# Reading side-chain changes in a minibinder against a MarR-type protein

The target was an HTH MarR-type domain-containing protein from Pseudoclostridium thermosuccinogenes, possibly a single domain of it: MDTIDNAEITEELMDLIPQLNKLFYHSIERTDSCLLPPTHMRVLITLIKCGTMNVTNIAGHMGIQRQQLTKILDTLSDKKLICRTENPENRRLILISITEEGKSYIKNMIRKKAEIFSEFLNTLTDEDKKTLMRSIQILKSHLVKERLLPML

The starting design was a 66-residue helical minibinder: MLEEIREALLELAREIVSVEEFASRFLRLQPELGDLVGPGDYDRFFDLASEATAAFFKRYREARRQ

Here is the predicted structure of the unmutated complex.
Amino acid sequence: MDTIDNAEITEELMDLIPQLNKLFYHSIERTDSCLLPPTHMRVLITLIKCGTMNVTNIAGHMGIQRQQLTKILDTLSDKKLICRTENPENRRLILISITEEGKSYIKNMIRKKAEIFSEFLNTLTDEDKKTLMRSIQILKSHLVKERLLPML
Amino acid sequence: MLEEIREALLELAREIVSVEEFASRFLRLQPELGDLVGPGDYDRFFDLASEATAAFFKRYREARRQ
Repeated sequence: MDTIDNAEITEELMDLIPQLNKLFYHSIERTDSCLLPPTHMRVLITLIKCGTMNVTNIAGHMGIQRQQLTKILDTLSDKKLICRTENPENRRLILISITEEGKSYIKNMIRKKAEIFSEFLNTLTDEDKKTLMRSIQILKSHLVKERLLPML
Repeated sequence: MLEEIREALLELAREIVSVEEFASRFLRLQPELGDLVGPGDYDRFFDLASEATAAFFKRYREARRQ
């Protein structure tokens, strides 16, 4: 087997991300008129994983501009998926929390994505599934311990 | 709107030299541009993101042959 350049692997990973998003959004848009934009869902998922956070920490976690995040939070608040509170000890520190409606939205989206992915997996041979599983396990063992600078 | 997004993604692919910088900037920019896209346009948006990735790596490979 020829030596594989890191740039080649990076190209495949960079192309995979939009294709996976296309798979999920195409299928969900067909069945759900309440679909949120990608970054809006990422904010909700971040709040589920990390709990209540201030705006700066959310922006840093997601790697996006604070101004862009503020617009996203306005939209999510208008849809009642998050709420804002002032920190009683520091009024300039606004805390963001996910609501029960926001949790229910994400839970529903996760269920739909799992169904789509299961349908995809059913199209694979057992040999392909074994190869895919091995590749995923390699990535997980390295990503959990190290932050890949471009992937963040 | 989609044409403006296409221009932004392709400009990014043309300006950046290193693979690491392109990946970092692309991962930060893609969600911001995705927020500008309406629900019916996500397929086209993700196709544009794939085109920008392909354009960058094509240029990267060509530069290394010189």

The target site was mostly helical. It included a stretch from A7 to H26, loop residues such as E29 and P37, the neighboring P38, T39 and R42, and a patch from M62 to I72.

All structures here were predicted, and each outcome came from computed assessment of those interfaces, not from measurement. Each mutant was built from and compared with the template, meaning the best design up to that point. The first template, the starting design, had no reliable placement on the target.

## F22Y, E32R and T53D

This mutant added a hydroxyl and reversed a charge in binder helix 2, and put an acid in helix 3. None of the old residues had a known target partner. The combination was computed to be unfavorable. Its placement also remained uncertain, so no contact could explain the decline.

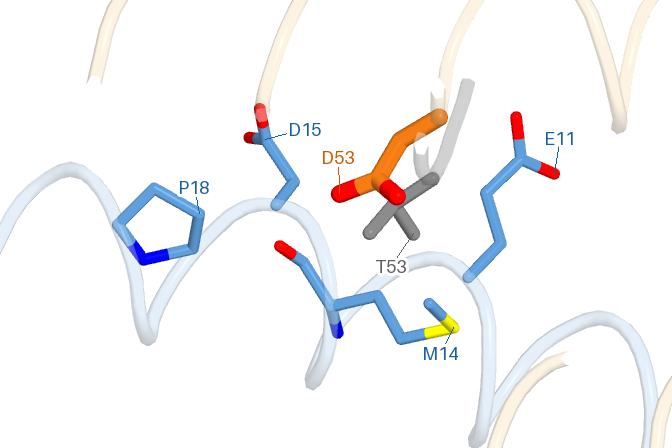
T53D near target E11, M14, D15 and P18, with the old side chain gray, the new one orange and target residues blue. These views use one predicted model apiece and draw its polar contacts as dashes; the description keeps to bonds found in a majority of the models.

## V19A and D43G

Both substitutions trimmed side chains with no established contacts, V19 in helix 2 and D43 in helix 3. The computed result was essentially neutral. The binder still lacked a credible position, and the template was kept.

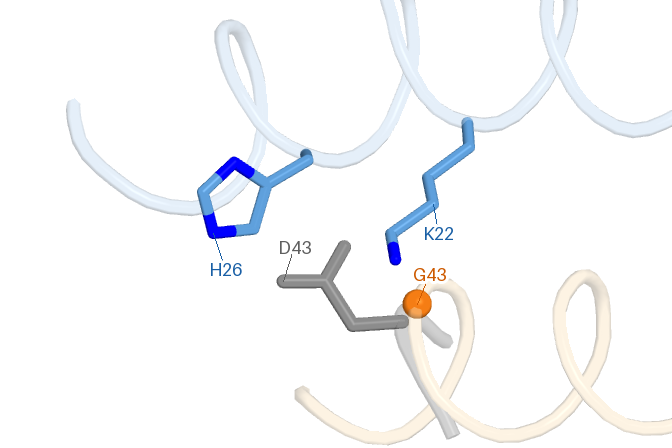
D43G with target K22 and H26.

## A23Y and D47W

Large aromatics replaced A23 in helix 2 and D47 in helix 3, neither of which had an assignable partner. Together they were computed to be unfavorable. Rings offer broad packing surfaces, but these produced no dependable interface.

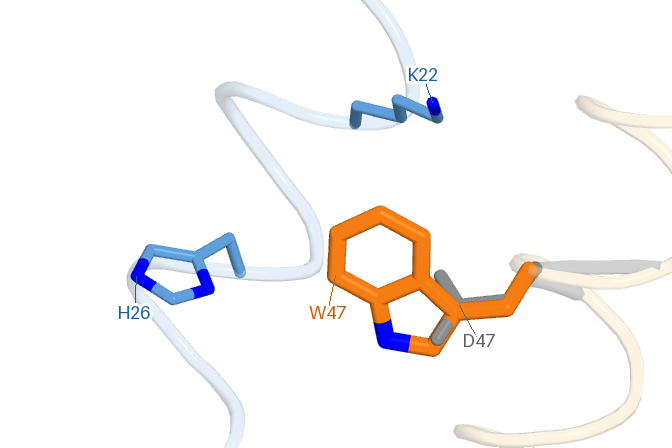
D47W with target K22 and H26, the old binder superposed on the new pose.

## G34F and F57L

Here helix 2 gained a phenylalanine and helix 3 lost one, at positions whose contacts were unknown. The exchange came out unfavorable in the calculation. Docking stayed ambiguous, leaving the cause open.

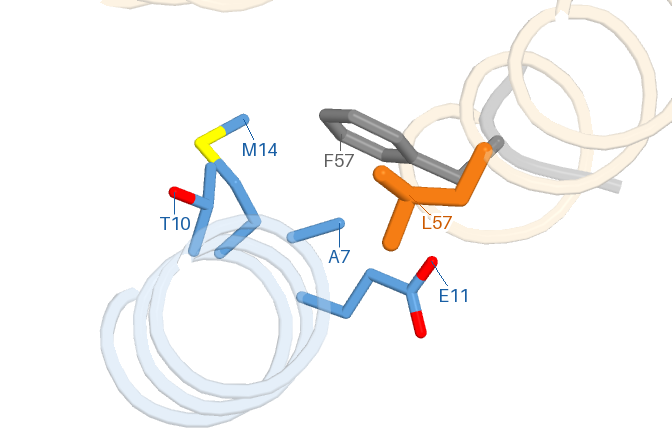
F57L with target A7, T10, E11 and M14.

## D35N, F57Y and R64I

These substitutions removed a charge from each of helices 2 and 3 and added a hydroxyl to the ring at 57. The old residues had no trustworthy contacts. An unfavorable result was computed for the set, again without a settled arrangement to interpret.

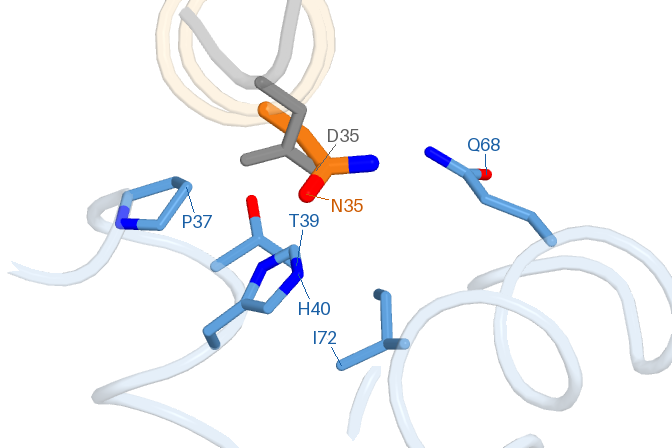
D35N with target P37, T39, H40, Q68 and I72.

## G40F and Y42G

The binder's loop residue G40 became aromatic, while Y42, early in helix 3, lost its ring. Neither had a defined partner. The pair was computed to be unfavorable, and the mutant found no firm placement. Moving a glycine might have disturbed the turn, though that was only a guess.

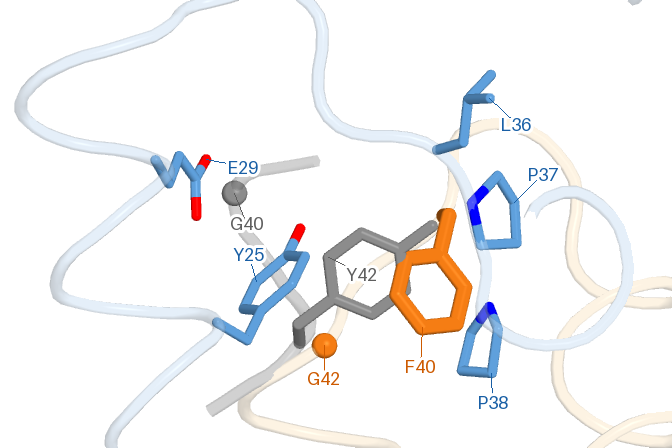
Y42G and G40F with target Y25, E29, L36, P37 and P38.

## E20L and A49I

E20 in helix 2 and A49 in helix 3, both without known contacts, became larger or greasier aliphatic residues. The prediction was unfavorable. The added hydrophobic surface did not anchor the binder anywhere convincing.

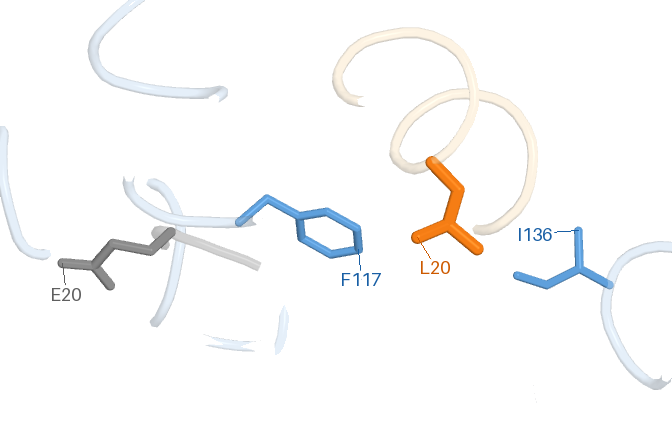
E20L with target F117 and I136, the old binder overlaid on the new pose.

## P31S and F46Y

A serine replaced the rigid P31 in helix 2, and F46 in helix 3 gained a hydroxyl. No contacts could be assigned to either beforehand. The computed outcome hardly moved. With both designs poorly placed, this said little about what the positions would tolerate within an interface.

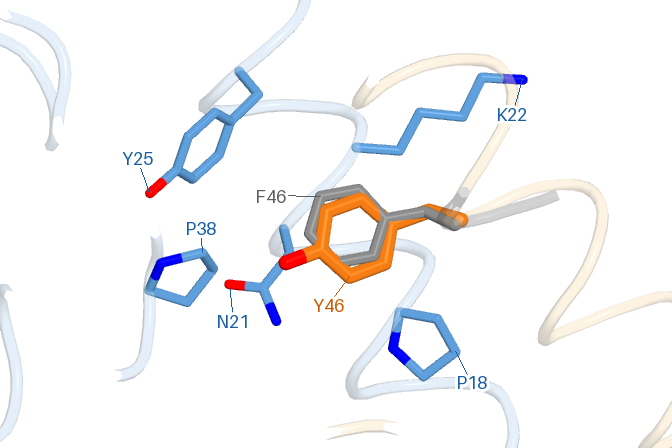
F46Y with target P18, N21, K22, Y25 and P38.

## F46D and R61V

In helix 3, a ring became an acid and an arginine became a small hydrophobe, both at positions with unresolved contacts. This mutant was computed to be unfavorable. It offered no reliable structure from which to read a reason.

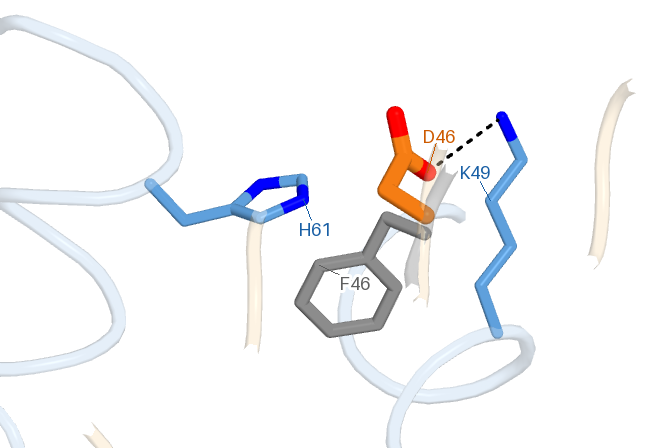
F46D with target K49 and H61, the old binder aligned onto the new pose.

## F26N, S50R and A54R

Helix 2 traded F26 for a polar residue, and helix 3 received two arginines a turn apart. The originals had no established partners. Taken together, the substitutions were computed to be unfavorable. The binder remained unplaced, and their separate effects could not be told apart.

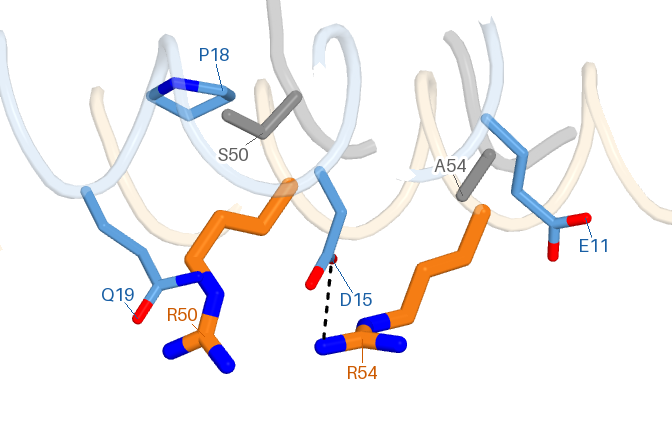
S50R and A54R with target E11, D15, P18 and Q19.

## G34E and A49V

G34 in helix 2 became glutamate and A49 in helix 3 became valine, with no contacts known for either small residue. The pair was computed to be strongly favorable, and this mutant became the template.

The binder now had a well-defined position. E34 lay against target P37, P38 and T39 and hydrogen-bonded to T39, including its backbone. V49 rested on target P18.

A carboxylate suits the start of a helix, where backbone NH groups lack partners, and valine suits the nonpolar face of a proline ring. The two plausibly secured separate parts of the site, although neither was tested alone.

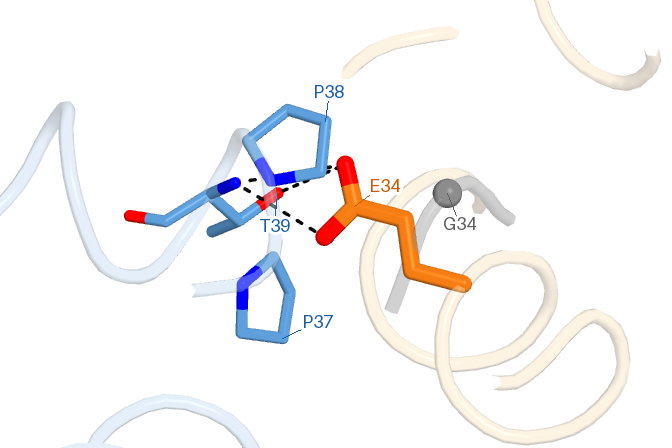
G34E with target P37, P38 and T39.

## F26M, P31D and E34L

All three substitutions fell in helix 2. F26 had no persistent target contact, P31 sat against target T39, I64 and Q68, and E34 held target P37 through T39. The mutant was computed to be unfavorable.

L34 kept only packing with target P38, D31 merely grazed target R42, and M26 reached target M14. The binder shifted, gaining a hydrogen bond from its D35 to target T39 but losing backbone hydrogen bonds from its R28 and D41 to target Q68 and E29. Leucine cannot reproduce glutamate's hydrogen bonds, which probably contributed, along with the lost proline packing.

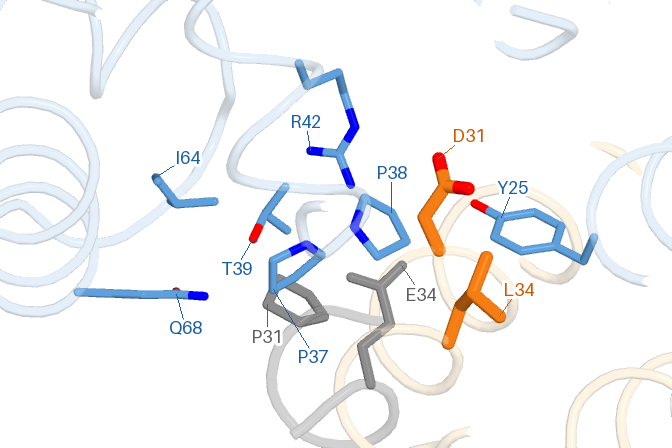
E34L and P31D with target Y25, P37, P38, T39, R42, I64 and Q68.

## Y42R, D43E and A54S

In helix 3, Y42 had covered target Y25, E29, P37 and P38, with a backbone hydrogen bond to E29. D43 had touched target Y25 and hydrogen-bonded to H26, close to the like-charged E29. A54 had only brushed target E11. A strongly unfavorable outcome was computed.

R42 retained only target Y25, E43 only target H26, and S54 had no lasting contact. The loss of a ring spanning tyrosine and proline surfaces was a likely cause, but it was not isolated.

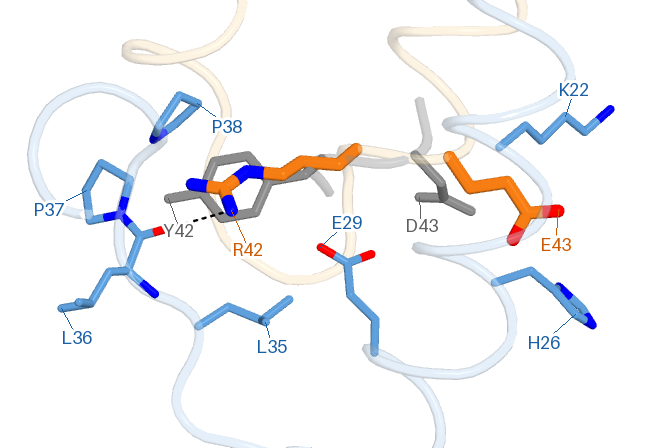
Y42R and D43E with target K22, H26, E29, L35, L36, P37 and P38.

## E32R, E34L and R61L

In helix 2, E32 had skimmed target Q68 and E34 had hydrogen-bonded to target T39. R61 in helix 3 had formed a salt bridge with target E11. Replacing all three was computed to be strongly unfavorable.

The binder no longer had a dependable placement. The leucines removed polar links at widely separated parts of the interface, which may have been too much to lose at once.

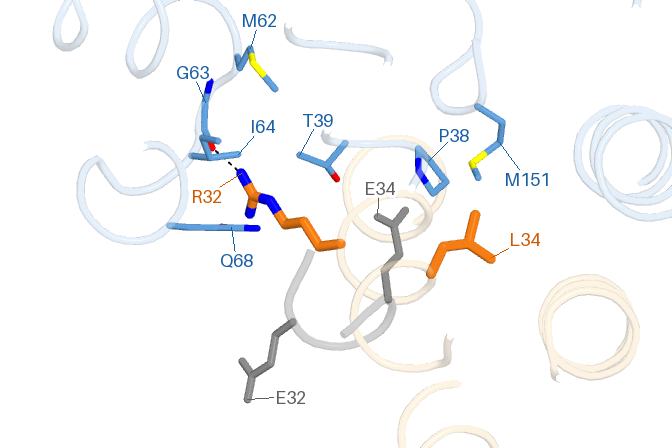
E34L and E32R with target P38, T39, M62, G63, I64, Q68 and M151.

## D35E and D43S

D35 in helix 2 had no regular partner. D43 in helix 3 had contacted target Y25 and H26 while holding its negative charge near target E29. These substitutions were computed to be favorable and were carried into the new template.

S43 still packed with target Y25 and H26 and now hydrogen-bonded to target E29 through both side chain and backbone, although binder G40 lost its backbone bond to that residue. E35 made marginal contact with target K71. Swapping a repelling acid for a small hydrogen-bond donor seemed the likelier source of the gain, though E35 may have helped.

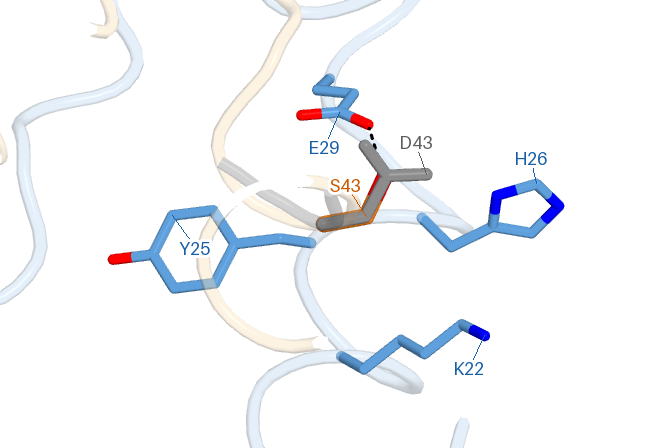
D43S with target K22, Y25, H26 and E29.

## L48Y, S50A and T53N

Along helix 3, L48 had no consistent target contact, S50 hydrogen-bonded to target D15, and T53 lay on target M14. The mutant was computed to be about neutral, so the template stayed.

Y48 found no partner either. A50 gave up the hydrogen bond but packed with target P18, while N53 kept target M14 and added a hydrogen bond to its backbone. Gains and losses may simply have cancelled.

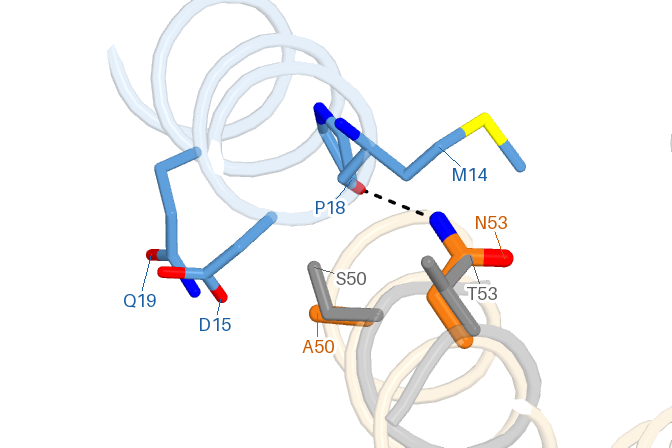
S50A and T53N with target M14, D15, P18 and Q19.

## S43L and Y60F

Both substitutions removed a hydroxyl from helix 3. S43 had hydrogen-bonded to target E29 beside Y25 and H26, and Y60 had rested on target A7. The computed effect was strongly unfavorable.

L43 packed with target K22, Y25 and H26 but made no bond to E29. Binder D41 and Y42 lost their backbone bonds to that glutamate too, and Y42 left target P38. F60 still touched target A7. Leucine probably disrupted the polar network around target E29, though Y60F could have shared the cost.

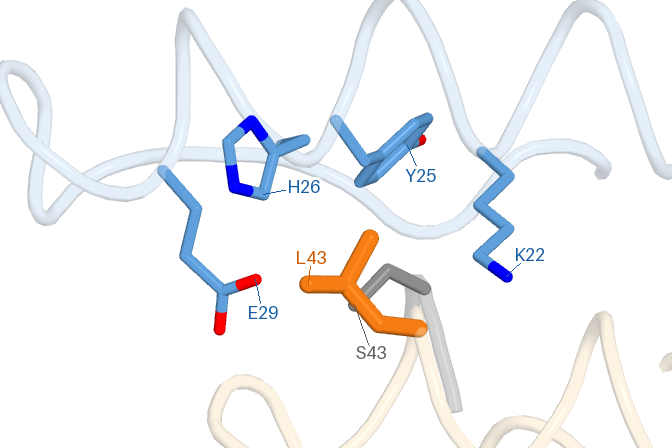
S43L with target K22, Y25, H26 and E29.

## E32A, E34Q and Y60F

E32 had lightly touched target Q68, E34 had gripped target P37 through T39, and Y60 had packed with target A7. This set was computed to be strongly unfavorable.

Q34 preserved the hydrogen bonds to target T39 but packed only with P38. A32 had no stable contact, and F60 just grazed target A7. These modest changes did not fully explain so large a drop. The charge at 34 may have mattered, but Y60F appeared in both this mutant and the previous one and was also a suspect.

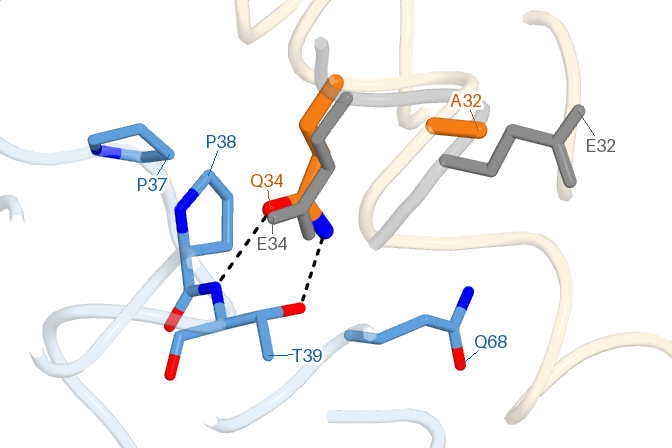
E34Q and E32A with target P37, P38, T39 and Q68.

## L2M, A23V and A54R

L2 in helix 1 and A54 in helix 3 had no sustained target contacts, and A23 in helix 2 barely reached target M14. The combination was computed to be favorable and became the template.

R54 packed against target D15 and formed a salt bridge with it, while M2 and V23 added no contacts. Elsewhere, binder Q30 hydrogen-bonded to target R42, and binder S50 gained packing with target P18 and a hydrogen bond to Q19.

The new charge pair was the most direct explanation, though it was not tested alone. A54R had also been part of an unfavorable mutant, with different companions and before the binder had a defined position, so its value probably depended on context.

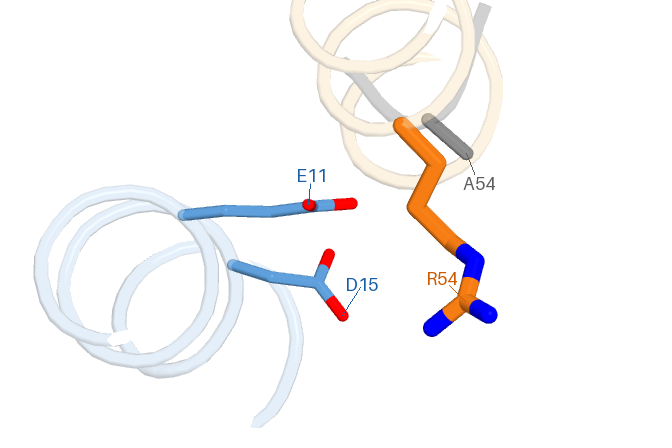
A54R with target E11 and D15.

## What this target wants from a binder

The best design overall carried L2M, A23V, G34E, D35E, D43S, A49V and A54R: MMEEIREALLELAREIVSVEEFVSRFLRLQPELEELVGPGDYSRFFDLVSEATRAFFKRYREARRQ

Its interface was confidently modelled and was computed to be far more favorable than the start.

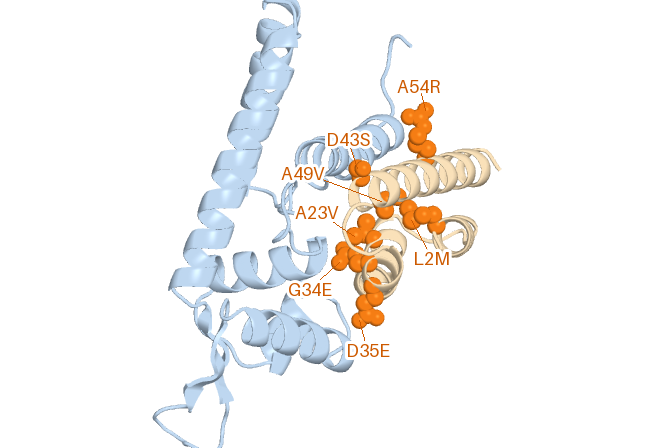
The final complex, with the target pale blue, the binder pale orange and side chains that differ from the start as orange spheres.

The predictions favored a glutamate at binder position 34 against target P37 through T39, with binder P31 packed nearby. They also favored a small hydrogen-bond donor at 43, where serine joined the backbones of binder D41 and Y42 in holding target E29.

Binder helix 3 supplied most of the modelled packing. Y42 and F46 covered target Y25 and P38, V49 met target P18, and T53 and F57 lay on target M14. Complementary charges lined the interface: binder E35, D47, R54, R61 and R64 paired with target K71, K22, D15, E11 and D5, respectively.

The predictions argued against leucine or glutamine at 34, an acid or bulky hydrophobe at 43, and removing the ring at 42 or the hydroxyl at 60. Since every mutant combined substitutions, these preferences remained inferences about individual positions.